# Nanobody variants at the N-terminal domain of an ATP synthase delta/epsilon subunit

Target sequence: MNSFHLVIASVGETRFDGPAVSATLPTTGGEITILAHHEPLVATLKKGTITVREHTAPSDGGPASAGKEFSIENGVLEISGNRAVVLL

Starting nanobody (VHH) sequence: QVQLVESGGGMVQPGGSLRLSCAASGFTFSDYFMSWVRRAPGKGPEWVSTIDNKNDDTSYADSVKGRFTISRDNAKNTLYLQMNSLKPEDTALYYCTALEAEGGIVRRNDPAYWGQGTQVTVSS

The target was an ATP synthase F1 complex delta/epsilon subunit N-terminal domain-containing protein from the Patescibacteria group. The site comprised its strand from E31 to I34, the following loop from L35 to E39, and nearby strand residues including L41 and R53. Nothing was measured in the laboratory: all structures and outcomes were computed. Residues are numbered sequentially along each chain, not by an antibody scheme.

In the starting model, the binder's CDR3 ran along the target, with G103, G104, V106 and R108 forming backbone-to-backbone hydrogen bonds to target E39, L35, T33 and E31, respectively. Binder R108 also made a salt bridge with E31, and binder I105 rested against target I32 and L41. In CDR1, F33 lay against target L35. In CDR2, D57 formed a salt bridge with target R53, and the backbone of T58 hydrogen-bonded to the same arginine. Each variant was compared with the baseline, the best design up to that point.

## CDR3 along the target strand

G103Y came out behind the starting design in the prediction. The binder's glycine had bonded to the backbone of target E39, whereas the tyrosine variant could not be placed with confidence. Glycine can adopt backbone angles that other residues resist, and this part of CDR3 may have needed that freedom.

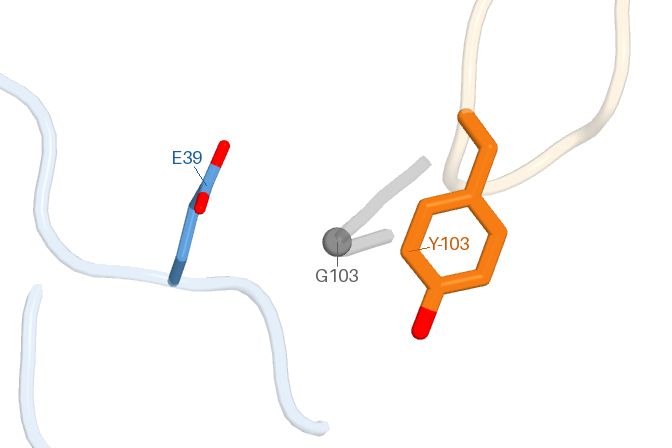
G103Y laid onto the earlier design's pose near target E39, with the old residue in gray, the new side chain in orange and the target in blue. In every panel, a dashed line is a polar contact in that particular model; the text follows the consensus of the predictions, so the two can differ.

V106L also fell behind. The valine had paired its backbone with target T33, and no reliable pose emerged with leucine. Valine branches close to the backbone and favors an extended strand, so leucine may have been both less suited to the pairing and too long for the space.

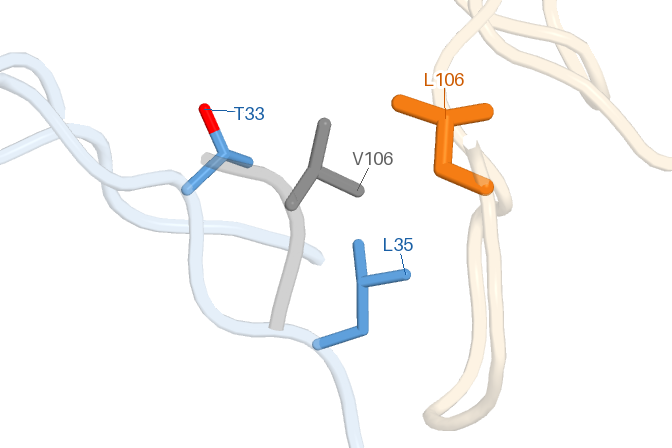
V106L laid onto the earlier design's pose, with target T33 and L35.

With I105Y, the design dropped far behind. Isoleucine had fitted against the aliphatic side chains of target I32 and L41, while the variant's binding mode was uncertain. A rigid ring with a polar hydroxyl was probably a poor match for this hydrophobic patch.

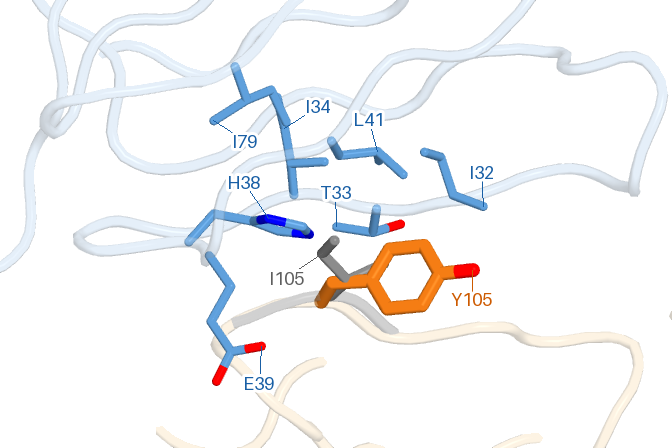
I105Y among target residues including I32, I34, L41 and I79.

The prediction put R107F behind the baseline. The binder's arginine had only grazed target E31, I32 and L41, and the phenylalanine variant had no dependable pose. Losing a positive charge near E31 may have mattered, but such light contacts did not settle the cause.

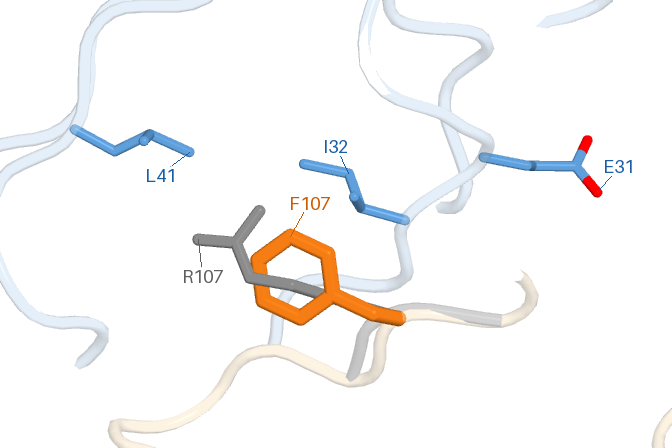
R107F beside target E31, I32 and L41.

N109D came out ahead and was carried into the new baseline. The asparagine had brushed target G29, G30 and E31, and the aspartate stayed in similarly faint contact with G30 and E31. These contacts did not explain the gain, particularly as the new negative charge lay near a glutamate.

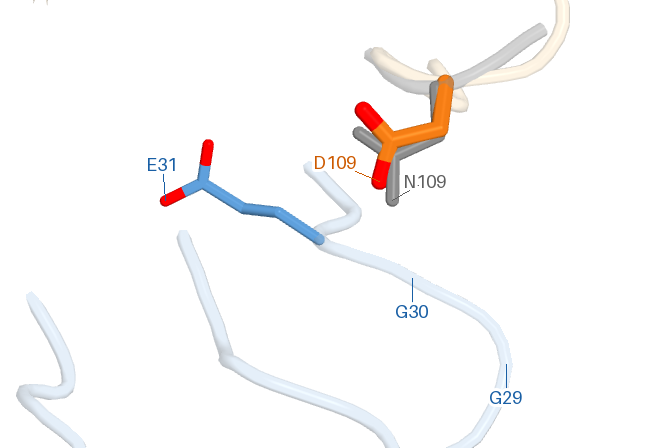
N109D near target G29, G30 and E31.

## CDR2 and the target loop at T56 and A57

The binder mutation N53L moved the design ahead in the prediction and was retained alongside N109D. Neither asparagine nor leucine made steady contact with the target, but other residues shifted. Binder D56 came to rest on target A57, binder N55 lost its packing against target T56, and binder D109 gained a hydrogen bond to the backbone of target E31. The benefit was therefore probably indirect, perhaps through a change in how CDR2 sat.

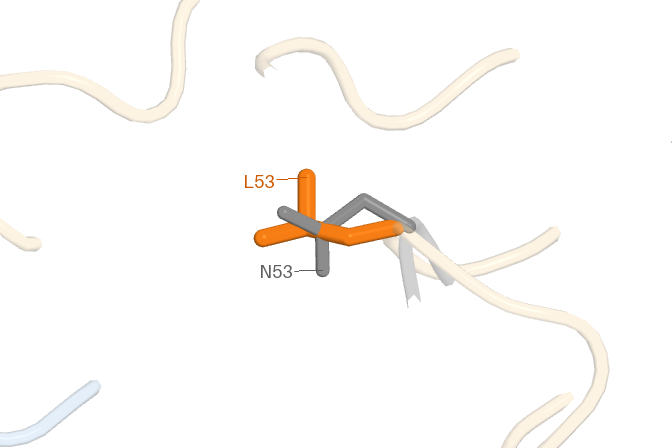
Binder N53L, with no target residue close enough to be drawn.

Binder D56G came out behind this baseline. The aspartate had leaned on target A57, whereas glycine kept no consistent contact. Removing the side chain plausibly cost that packing and may also have loosened CDR2.

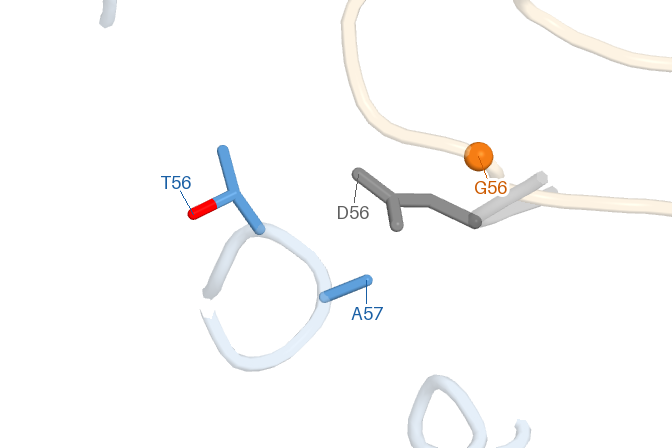
Binder D56G with target T56 and A57.

## CDR3 and CDR1 around target L35

V106Y ended far behind in the prediction. Where the binder's valine had hydrogen-bonded to the backbone of target T33, tyrosine left the complex without a credible arrangement. Together with the leucine variant, this suggested little room for a larger side chain.

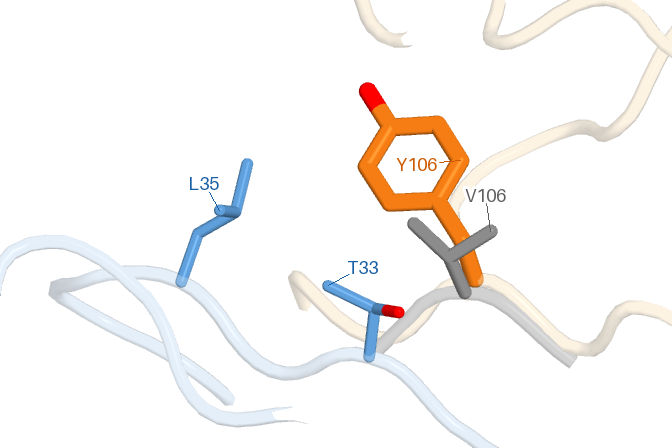
V106Y with target T33 and L35.

G104R likewise fell far behind. The binder's glycine had made a main-chain hydrogen bond with target L35, and the arginine variant could not be positioned reliably. A long, charged side chain may have hindered the close approach of the two backbones.

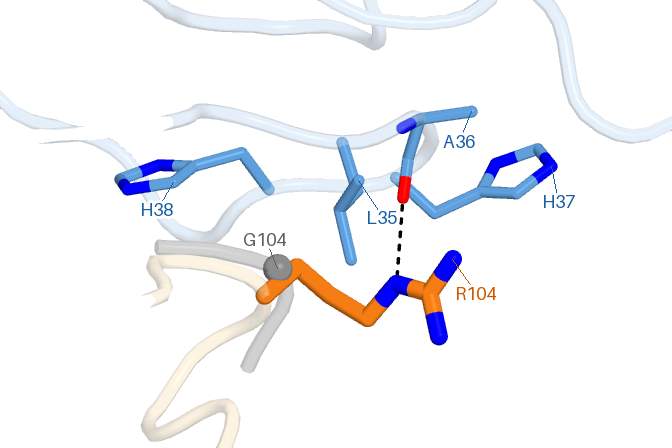
G104R beside target L35, A36, H37 and H38.

G104F, too, trailed the baseline by a wide margin. The glycine's bond to target L35 again gave way to an uncertain pose. Since phenylalanine is uncharged, added bulk or lost backbone flexibility was a likelier shared cause than charge.

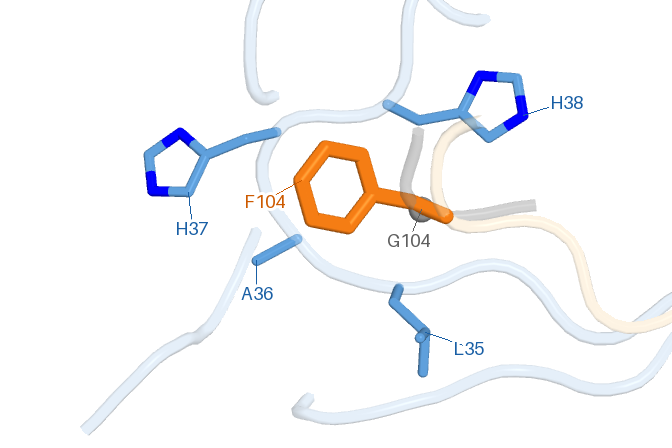
G104F next to the target loop from L35 to H38.

V106I came out far behind, although it added only a methylene group. The backbone bond to target T33 survived, but binder F33 lost its packing against target L35. Isoleucine shares valine's branching and preference for strands, so those properties were evidently not enough. A tight size limit would fit all the mutations at this position, with the extra bulk here perhaps disturbing the CDR1 contact.

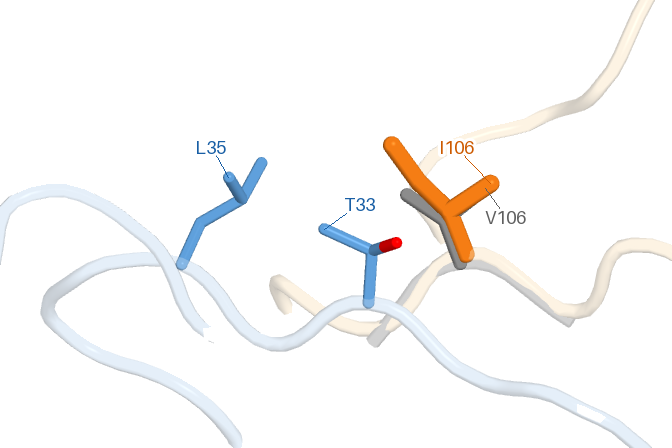
V106I with target T33 and L35.

In CDR1, F33M left the design far behind in the prediction. The phenylalanine ring had lain against target L35, and with methionine the binder had no well-defined placement. Methionine is also hydrophobic, which suggested that the ring's broad, rigid face was what suited this surface.

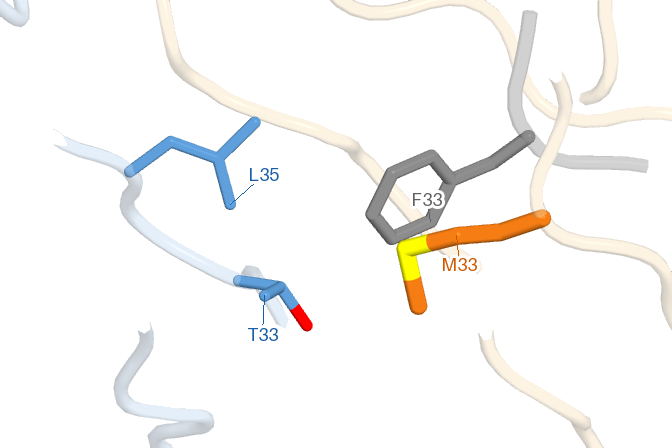
Binder F33M with target T33 and L35.

G104W placed far behind as well. Glycine had allowed backbone pairing with target L35, but tryptophan yielded no trustworthy pose. The largest side chain thus behaved like arginine and phenylalanine, consistent with a need for glycine's small size or flexibility.

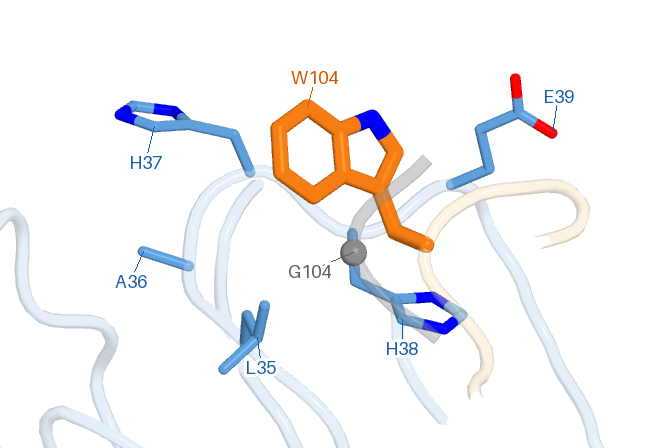
G104W beside the target loop from L35 to E39.

## The surface around target R53 and the loop after L35

Binder D57F came out far ahead in the prediction and joined N53L and N109D in the baseline. The aspartate had packed against target R53 and formed a salt bridge with it. Phenylalanine gave up the charge pairing but kept the packing, and also reached target V21, T56 and A64. Elsewhere, binder D109 lost its hydrogen bond to the backbone of target E31.

An aromatic ring can lie along an arginine side chain while covering nearby methyl groups. That broader nonpolar contact probably outweighed the salt bridge, since charged groups at a surface must give up favorable interactions with water to pair.

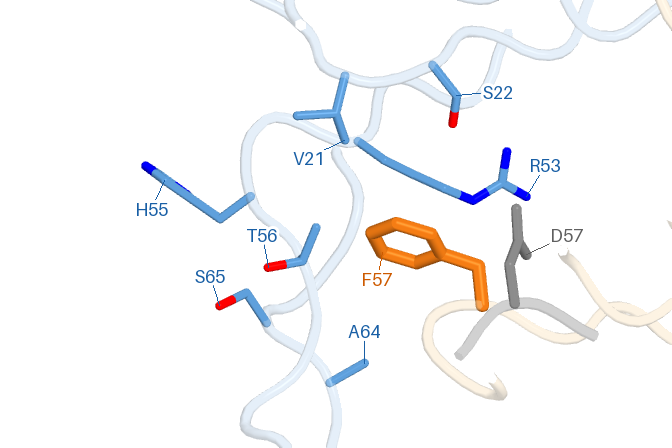
Binder D57F among target residues including V21, R53, T56 and A64.

G104M fell far behind the updated baseline. Methionine preserved the glycine's backbone bond to target L35 and added packing against target L35, H37 and H38. However, neighboring binder I105 lost contact with target E39 and I79 while gaining target I34. The added side chain may have shifted CDR3 out of its preferred fit, and its new contacts did not compensate.

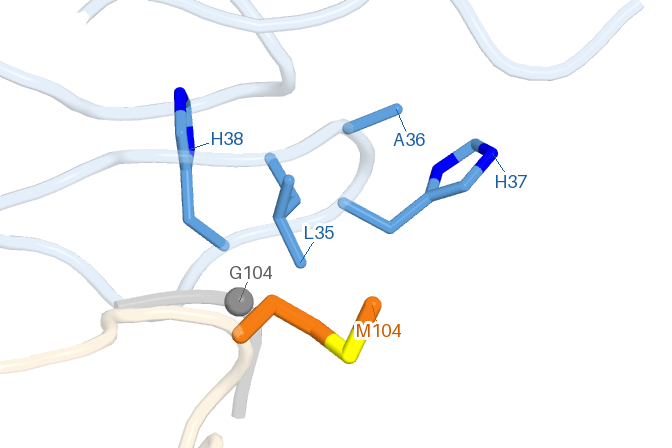
G104M with target L35, A36, H37 and H38.

Binder D56Y came out about level with the baseline and was not carried forward. Tyrosine rested on target T56, whereas aspartate had rested on target A57. Given the setback with glycine, this position appeared to benefit from a side chain touching the target loop without demanding a particular chemistry.

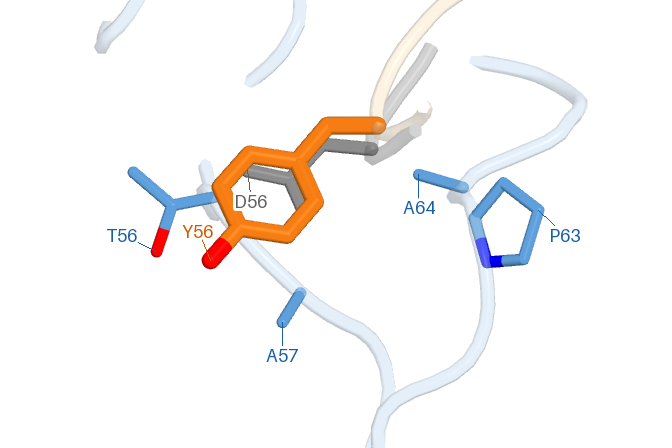
Binder D56Y with target T56, A57, P63 and A64.

## The interface as a whole

The best design combined N53L, D57F and N109D. It came out far ahead of the starting nanobody in the prediction, and its interface was modelled with confidence.

Final nanobody sequence: QVQLVESGGGMVQPGGSLRLSCAASGFTFSDYFMSWVRRAPGKGPEWVSTIDLKNDFTSYADSVKGRFTISRDNAKNTLYLQMNSLKPEDTALYYCTALEAEGGIVRRDDPAYWGQGTQVTVSS

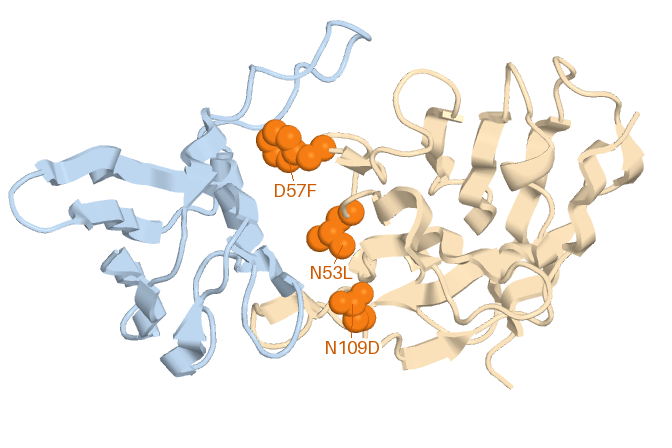
The whole final complex, with the target in pale blue, the binder in pale orange and the side chains changed by N53L, D57F and N109D as orange spheres.

The predictions favored a CDR3 that paired its backbone with target E31, T33, L35 and E39. On the binder, this meant glycines at 103 and 104, an aliphatic isoleucine at 105 against target I32, L41 and I79, and a compact valine at 106. Arginine was preferred to phenylalanine at 107. Binder R108 kept its salt bridge with target E31, although it was never varied.

Around this core, the predictions favored phenylalanine at binder position 33, against target T33 and L35, and at binder position 57, against target V21, R53, T56 and A64. Binder position 56 accepted either aspartate or tyrosine, while L53 and D109 helped for reasons that their own contacts did not reveal. The changes to avoid were bulky residues in place of G103 or G104, enlargement of I105 or V106, loss of the F33 ring, and removal of the side chain at binder position 56.